The target was a putative hemolysin from Burkholderiales.

Target sequence: MVTNSDALGVSANALNRPRPVPVGIKKSVNRTEYWPFTLRLASGAQDMAKVLEIRHSAYARHLPEALSASLRQPEAMDSAAGVVMLLAESKLDGSPMGTMRIQTNRAQALALEQSVQLPQWMQGLPLAEATRLGVSLEGSARLVKVALFKAYYLYCLQAGIRYMVITARAPLDRQYERMLFQDVYPHLGYIPLSHVFNLPHRVLYLDVQNVREQWEEVGHPMLDFMCNTRHPDLQL

Starting minibinder sequence: SSSEAARNLVNFLIQFDNVLGGDFSEEDADRFDDEFLEKYGKNFDMEDPESIQKFIQLLDKYIDELYEEYERRR

Predicted starting complex, target first:
């Protein structure tokens, strides 16, 4: 941060040891940015077909056919009460670019509870769990991924969710830690979970009500994208 | 404003890549300025979906190529 324009870089950033970035004084809370895709809640059979296409394609790259083949078809959870799907679609040709499934616990217990009991500090609170994250490698994969996280965060904020949960295999779990997700079960490590193929996952959470302040405190690089940028292509 | 928007997007995605576990050096950051933005930043149209998609695809590819080069040097 030896440049005259960037006083932020520096010391409090636990996850970001960045190159100095020249930054003028931030003056706008109305910054607007556009994506080459739209991101919205899936509705109806046509949207669901796109969800299944990108979900299967993404999982087939990393799982054997024996585990991924069933993802060509809807799962019972996809139509369960309290469940929505995010769908990112190309503005250029309408092809699916990304998806995520979000369940709240308002209608029924979270899917992860089939395998583990929630800790006492989560019981009785409004919770959400994300699963079935899929991103196309043929497009803007990094941008689609962070856009899906923004959509999940804003969905939870609008729904009054206290903790948003995600289940992650290594090494993806470390990425969530760097976004300030924390272990739900710090003493258990990786747990086989039935709703994600009985594969070992960490269960991670973000405190939806407090994370903006946490990002501000450490000068997190995600803060402006998540909280201070308007993305009209995101419609919840 | 086009060049500013291009720089902002590159800076964000580099920082997001570092969040994902990336480890770009200061030399690597200078390459984004001197190579990528010099070549592609001037024609970036932040309101045109085709321009945005081409820019991001090129950036994702450039990031991946830097990591491949980095791995060969380790």
């Amino acid at each position: 941060m030896v440049t005259n324009s960037d006083a932020l870089g520096v010391s409090a950033n636990a996850l970001n040891r960045p190159r100095p970035v020249p930054v003028g004084i931030k003056k706008s809370v109305n910054r607007t940015e556009y994506w080459p895709f739209t991101l919205r809640l899936a509705s109806g059979a046509q949207d669901m077909a796109k969800v299944l296409e990108i979900r299967h394609s993404a999982y087939a790259r990393h799982l054997p056919e024996a585990l991924s083949a069933s993802l060509r078809q809807p799962e019972a959870m996809d139509s369960a009460a309290g469940v929505v799907m995010l769908l990112a679609e190309s503005k250029l040709d309408g092809s699916p670019m990304g998806t995520m499934r979000i369940q709240t616990n308002r209608a029924q217990a979270l899917a992860l509870e089939q395998s583990v009991q929630l800790p006492q500090w989560m019981q009785g609170l409004p919770l959400a769990e994300a699963t079935r994250l899929g991103v196309s490698l043929e497009g803007s994969a990094r941008l689609v991924k962070v856009a899906l996280f923004k959509a999940y965060y804003l969905y939870c904020l609008q729904a009054g969710i206290r903790y948003m949960v995600i289940t992650a295999r290594a090494p993806l779990d470390r990425q969530y830690e760097r976004m300030l997700f924390q272990d739900v079960y710090p003493h258990l490590g990786y747990i086989p979970l039935s709703h994600v193929f009985n594969l070992p996952h960490r269960v991670l959470y973000l405190d939806v009500q407090n994370v903006r302040e946490q990002w501000e405190e450490v000068g997190h690089p995600m803060l402006d994208f998540m909280c201070n940028t308007r993305h009209p292509d995101l419609q919840l | 404003s086009s060049s500013e928007a291009a720089r902002n997007l590159v800076n964000f995605l580099i920082q997001f890549d570092n969040v994902l576990g990336g480890d770009f050096s200061e030399e690597d950051a200078d390459r984004f300025d001197d190579e990528f933005l010099e070549k592609y930043g001037k024609n970036f149209d932040m309101e045109d979906p085709e321009s945005i998609q081409k820019f991001i695809q090129l950036l994702d590819k450039y990031i991946d190529e830097l990591y491949e080069e980095y791995e060969r040097r380790r």

Every structure and effect on binding described here was computed rather than measured.

## Step 1: F12->W

Binder F12, in helix 1, rested against target V146 and F225. The mutation F12->W was predicted to destabilize the complex severely and was dropped. No reliable binding pose emerged, perhaps because the larger indole did not fit this hydrophobic site.

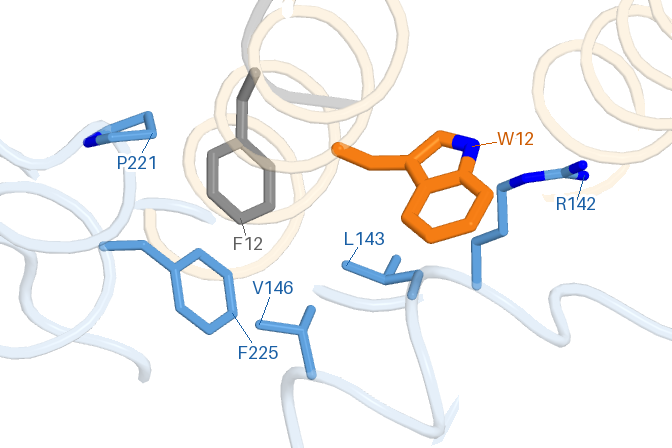
F12->W overlaid on the earlier pose near target V146 and F225, with the old side chain gray, the new one orange and target residues blue. Throughout, dashed lines are the polar contacts of just the one model drawn; the text follows the consensus of the predictions, so the two can differ.

## Step 2: F16->W, L20->R, Q53->R, I63->Q

In binder helix 1, F16 touched target R142, V146 and M222, and L20 met target Q175. In helix 3, Q53 lay against target P36 and L92, and I63 against target R142. Mutating all four was predicted to be strongly destabilizing, so the starting design stayed. The variant could not be placed reliably, and no single mutation could be blamed.

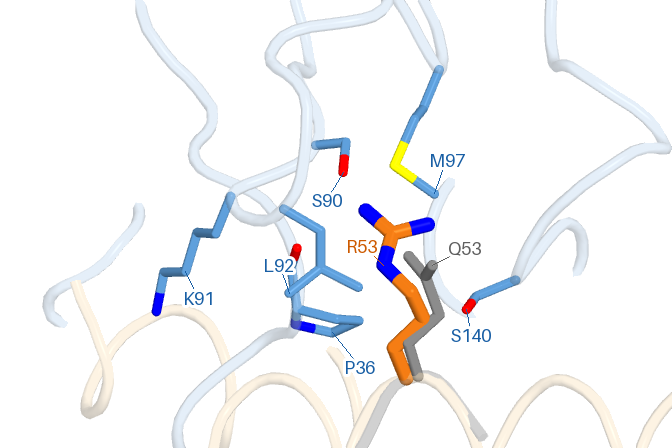
Q53->R overlaid on the earlier pose near target P36 and L92.

## Step 3: V19->I, E26->N, D60->S, D64->N

Binder V19 contacted target R178, binder E26 grazed target R19, and both helix 3 aspartates formed salt bridges with target R142. A large predicted destabilization ruled this set out. Its pose was uncertain, but removing two negative charges beside an arginine plausibly contributed.

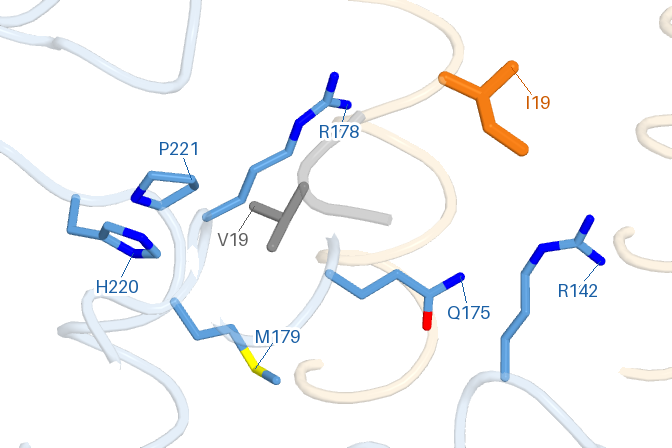
V19->I overlaid on the earlier pose near target R178 and P221.

## Step 4: F12->H, D17->E, L20->W, E47->W

Binder F12 touched target V146 and F225, while binder D17, L20 and loop residue E47 met target R142, Q175 and Y34, respectively. Together the mutations were predicted to destabilize the complex greatly, and they were discarded. No dependable pose remained. A polar histidine may have suited the hydrophobic site poorly, though its effect was not isolated.

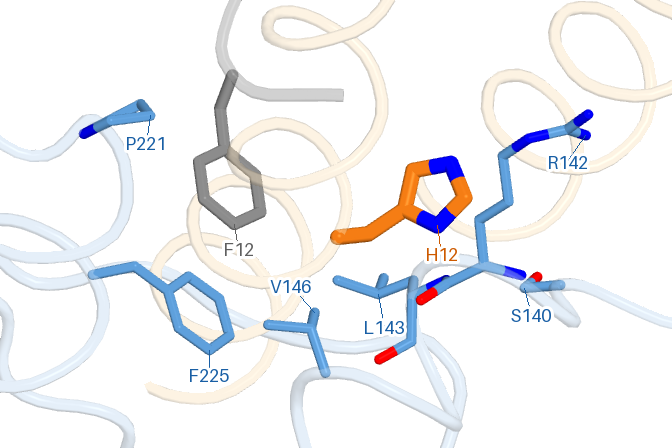
F12->H overlaid on the earlier pose near target V146 and F225.

## Step 5: A5->S

Binder A5, early in helix 1, had no consistent target contact. Serine here was predicted to stabilize the complex and was carried forward. It hydrogen-bonded to target E33, the pose shifted, and binder N8 gained a hydrogen bond to the same glutamate and contact with target R31. Binder F16 lost contact with target R142. The small hydroxyl probably helped anchor this end of the helix.

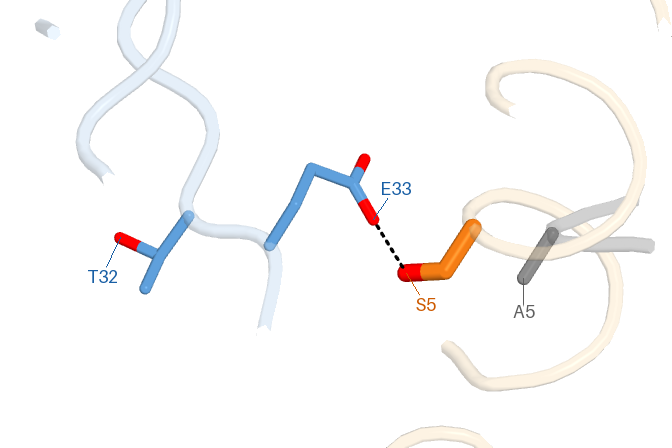
A5->S beside target T32 and E33.

## Step 6: F16->N

Binder F16 now lay against target V146 and M222. Asparagine left predicted stability about the same and was not adopted. It touched target P221 and M222, while binder V19 traded target R178 for H220 and binder L20 reached target R178. This rearrangement may have compensated for the missing ring.

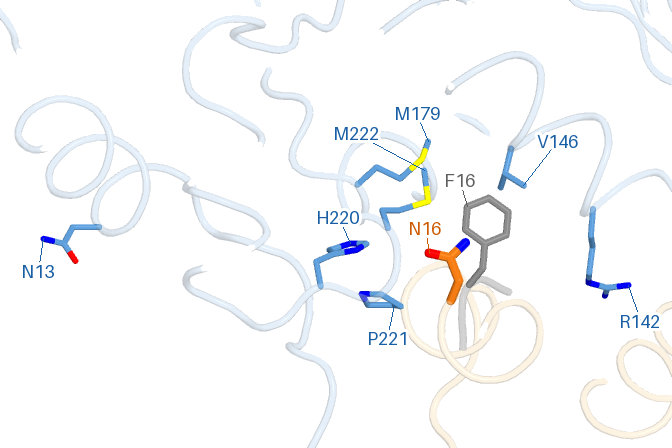
F16->N among target V146, P221 and M222.

## Step 7: L13->Q, L20->E, E47->L, E50->I

Binder L13 contacted target R142, and binder L20 met target Q175 and M179. Binder E47 rested on target Y34, while binder E50 only brushed target L92. The combination was predicted to destabilize the complex sharply and was rejected. No trustworthy pose was found, although making two interface leucines polar may have cost hydrophobic packing.

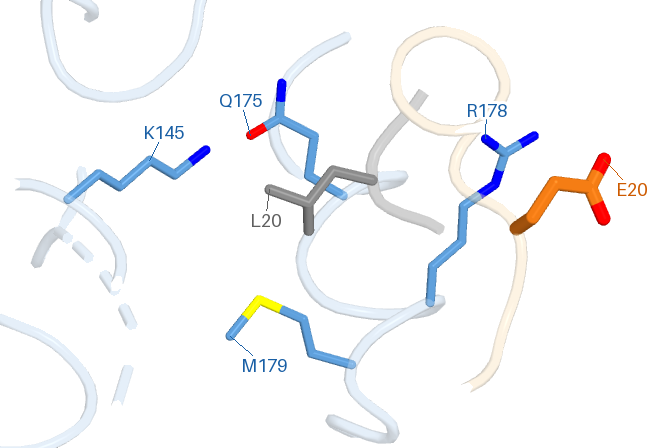
L20->E overlaid on the earlier pose near target Q175, R178 and M179.

## Step 8: G21->N

At the end of helix 1, binder G21 made only marginal contact with target R178. Asparagine was predicted to stabilize the complex, and it joined S5 in the best design so far. It merely skimmed target Q175 and R178, and binder F12 lost contact with target M222, so the contacts did not explain the gain.

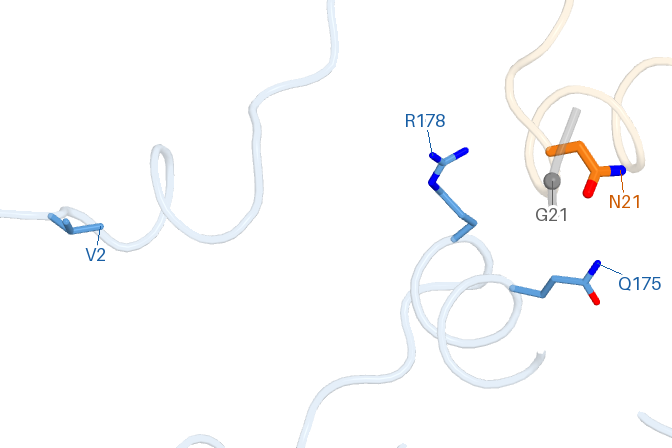
G21->N near target Q175 and R178.

## Step 9: Q53->L

Binder Q53 sat against target P36 and L92. Predicted stability hardly moved with leucine, so glutamine stayed. Leucine touched the same residues, suggesting that this position supplied packing that either side chain could provide.

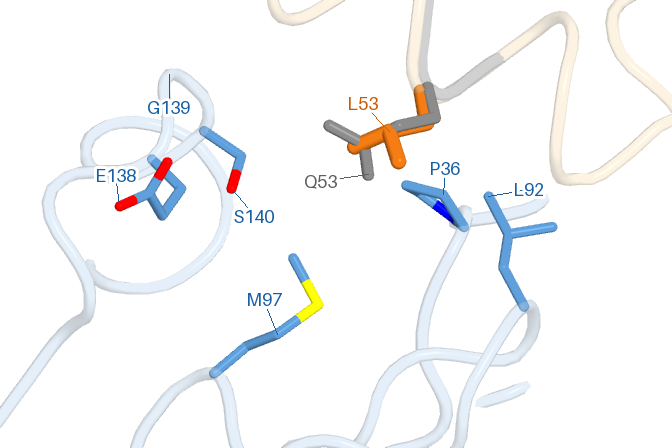
Q53->L beside target P36 and L92.

## Step 10: V19->E

Binder V19 touched target R178 and P221, and its backbone hydrogen-bonded to that arginine. The mutation was predicted to be roughly neutral and was not kept. Glutamate added a salt bridge with target R178, but binder Q15 and L20 lost contact with target P221 and M179, respectively. These losses may have cancelled the benefit.

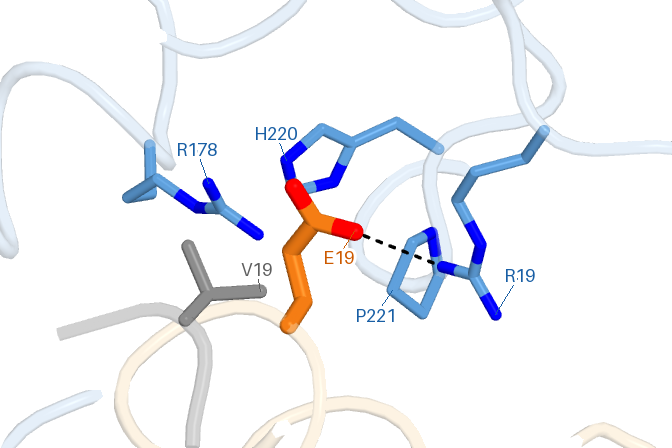
V19->E near target R178 and P221.

## Step 11: I56->L

Binder I56, in helix 3, nestled against target P36, S140 and L143. Leucine made no appreciable difference to predicted stability, and isoleucine was retained. The partners were unchanged, so hydrophobic bulk probably mattered more than branching.

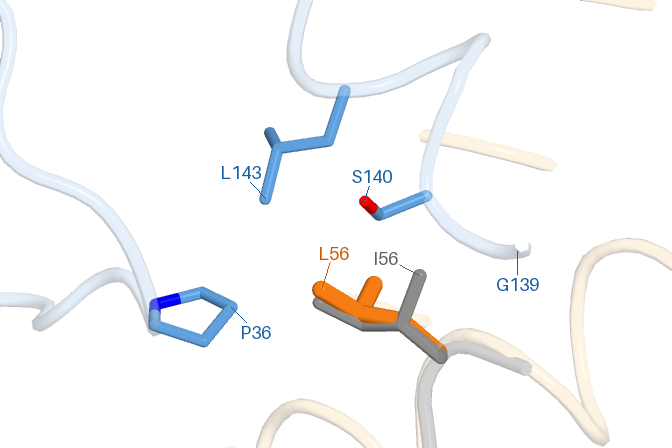
I56->L among target P36, S140 and L143.

## Step 12: L9->V

Binder L9, in helix 1, scarcely reached target L143. With valine, the complex was predicted to be about as stable as before, so leucine remained. Valine grazed target E33, and binder I56 lost contact with target P36. Position 9 apparently contributed little in this pose.

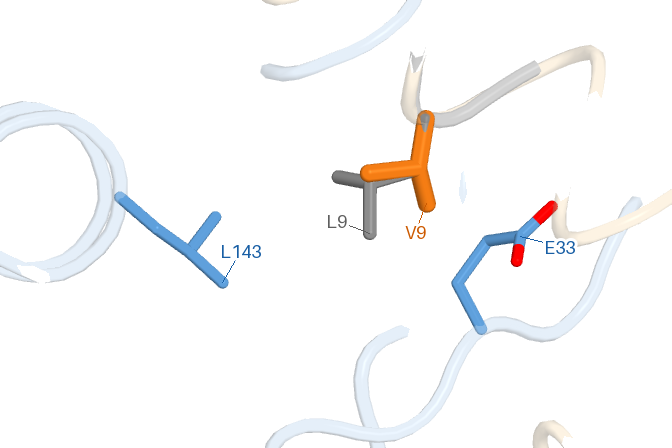
L9->V near target E33 and L143.

## Step 13: F12->E, L13->Y, F16->Y, I56->L

Binder F12 touched target V146, P221 and F225, and binder F16 touched target V146, M179 and M222. Binder L13 met target R142, while binder I56 met target P36, S140 and L143. The prediction was a major destabilization, and the set was dropped.

Binder E12 formed a salt bridge with target R31 but kept only F225 of its former partners. Binder Y13 gained target L143, whereas binder Y16 and L56 lost target M179 and S140, respectively. Since I56->L alone had been neutral, the helix 1 mutations were likelier causes, particularly the charge placed in a hydrophobic site.

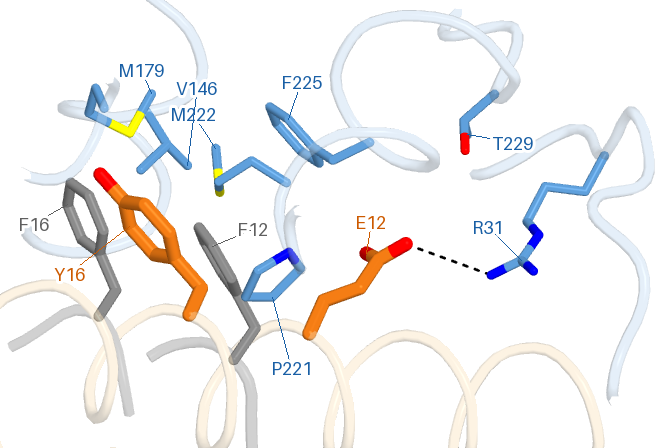
F16->Y and F12->E among target R31, V146, M222 and F225.

## Step 14: F16->N, V19->N, I52->F, I63->F

Binder F16 contacted target V146, M179 and M222, and binder V19 met target R178 and P221. In helix 3, I52 touched target Y34, W35 and P36, and I63 touched target R142. These mutations were predicted to destabilize the complex heavily and were set aside. No credible pose was obtained. F16->N had been tolerated alone, which pointed to the other mutations or their combination.

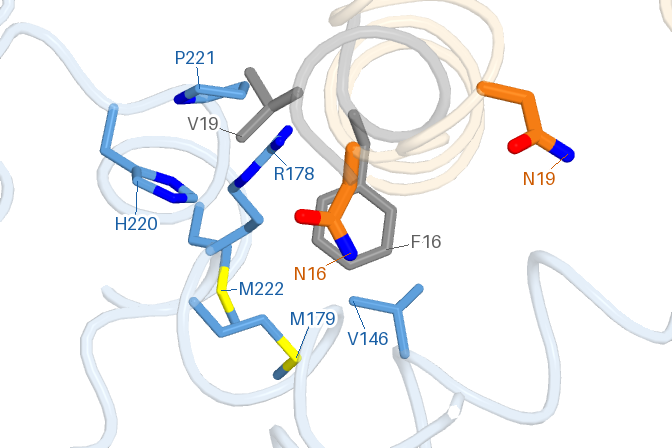
F16->N and V19->N overlaid on the earlier pose near target V146, R178 and M222.

## Step 15: Q15->H, I52->A, D60->E, Y67->D

Binder Q15 touched target P221, binder I52 met target Y34, W35 and P36, and binder Y67 had no lasting contact. Binder D60 paired with target R142 and hydrogen-bonded to the backbone of target S140 and A141. The set was predicted to stabilize the complex, giving a new best design so far.

In a shifted pose, binder E60 kept the salt bridge and now bonded to the backbone of target R142 and L143. Binder D67 added another salt bridge to target R142, and binder L9 settled against target L143. Binder H15 only brushed target P221, and binder A52 retained just target P36. Better charge pairing around the arginine may have outweighed the lost packing, but no mutation was isolated.

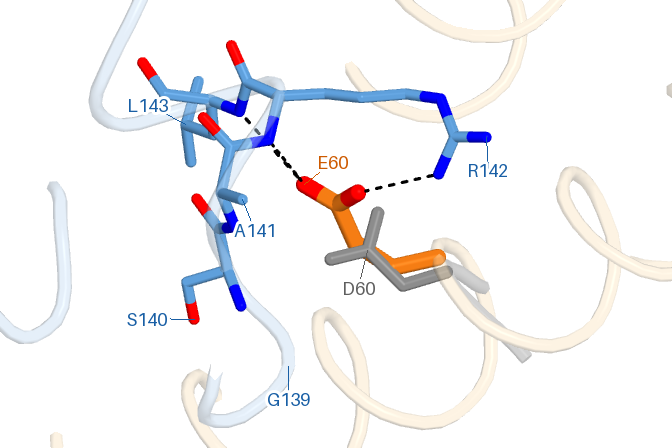
D60->E beside target S140, A141, R142 and L143.

## Step 16: L20->Y, Q57->L, I63->V, D67->G

Binder L20 contacted target Q175, R178 and M179, binder Q57 hydrogen-bonded to the backbone of target E138, and binder I63 and D67 engaged target R142. Predicted stability fell steeply, so none of the mutations was kept.

Binder Y20 lay against target R178, L180, V218, H220 and P221, while binder F16 lost target V146. Binder V63 still touched target R142, but the hydrogen bond from position 57 and salt bridge from position 67 disappeared. The tyrosine's wider reach apparently could not offset these losses, and glycine may also have loosened helix 3.

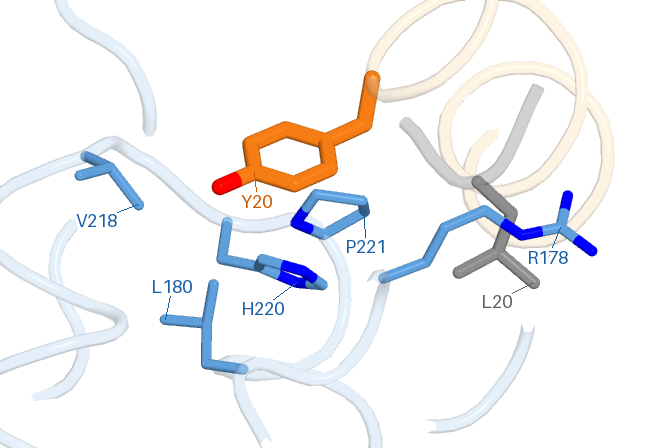
L20->Y near target R178, L180, V218 and H220, with the old binder overlaid on the new pose.

## Step 17: E4->L, F12->V, F16->L, E60->R

Binder E4 had no regular partner, binder F12 and F16 covered the patch around target V146, and binder E60 paired with target R142. This variant was predicted to destabilize the complex drastically and was discarded. Its pose was unresolved. Repulsion between arginines and reduced hydrophobic bulk were both plausible causes.

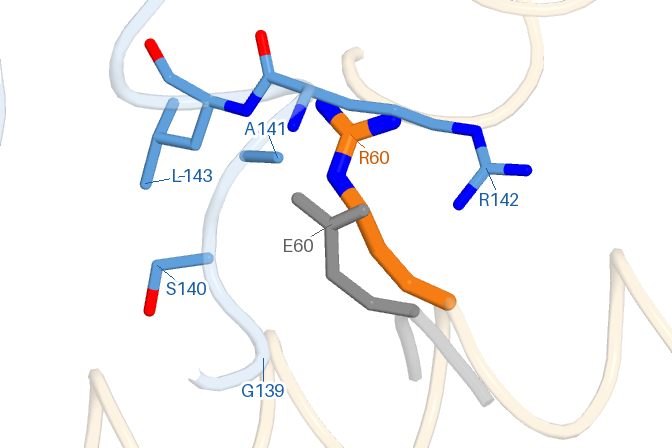
E60->R overlaid on the earlier pose near target S140, R142 and L143.

## Step 18: V19->E

Binder V19 now rested against target H220 and P221. In this setting, glutamate again left predicted stability essentially unchanged and was not adopted. It kept both contacts and added a salt bridge and a backbone hydrogen bond to target R178. The cost of stripping water from the charges may have balanced their attraction.

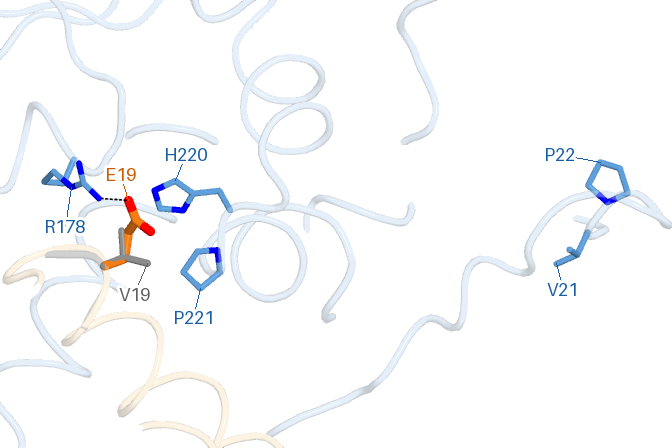
V19->E beside target R178, H220 and P221.

## What the predictions favored

The best design overall carried A5->S, Q15->H, G21->N, I52->A, D60->E and Y67->D, which together were predicted to stabilize the complex greatly relative to the start.

Final sequence: SSSESARNLVNFLIHFDNVLNGDFSEEDADRFDDEFLEKYGKNFDMEDPESAQKFIQLLEKYIDELDEEYERRR

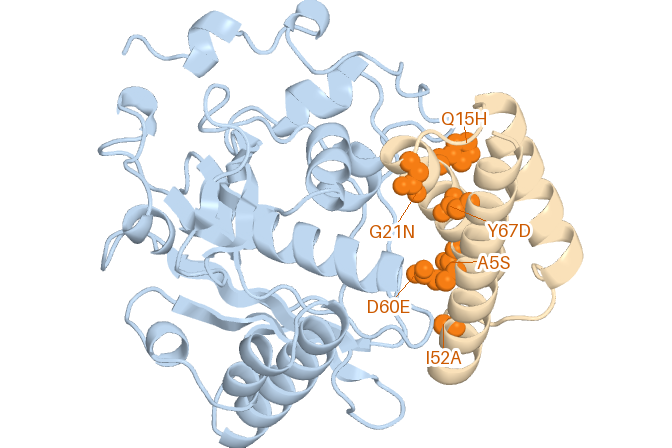
The final complex, with the target pale blue, the binder pale orange and side chains that differ from the start as orange spheres.

On binder helix 1, the predictions favored serine at position 5 to hydrogen-bond with target E33, phenylalanine at 12 against target V146, P221 and F225, and asparagine at 21. Binder L9, L13, F16 and L20 extended the packing, although position 16 tolerated asparagine. On helix 3, the favored design placed an aliphatic residue at 56 against target P36 and L143, and glutamine at 57 to bond with the target backbone. Acidic binder residues at 17, 60, 64 and 67 surrounded target R142, whereas an added salt bridge to target R178 brought no predicted gain.

The clearest thing to avoid was tryptophan at binder position 12. The predictions also disfavored other replacements of binder F12, replacements of binder L20, and removal of acids facing target R142, though that evidence came only from combined mutations.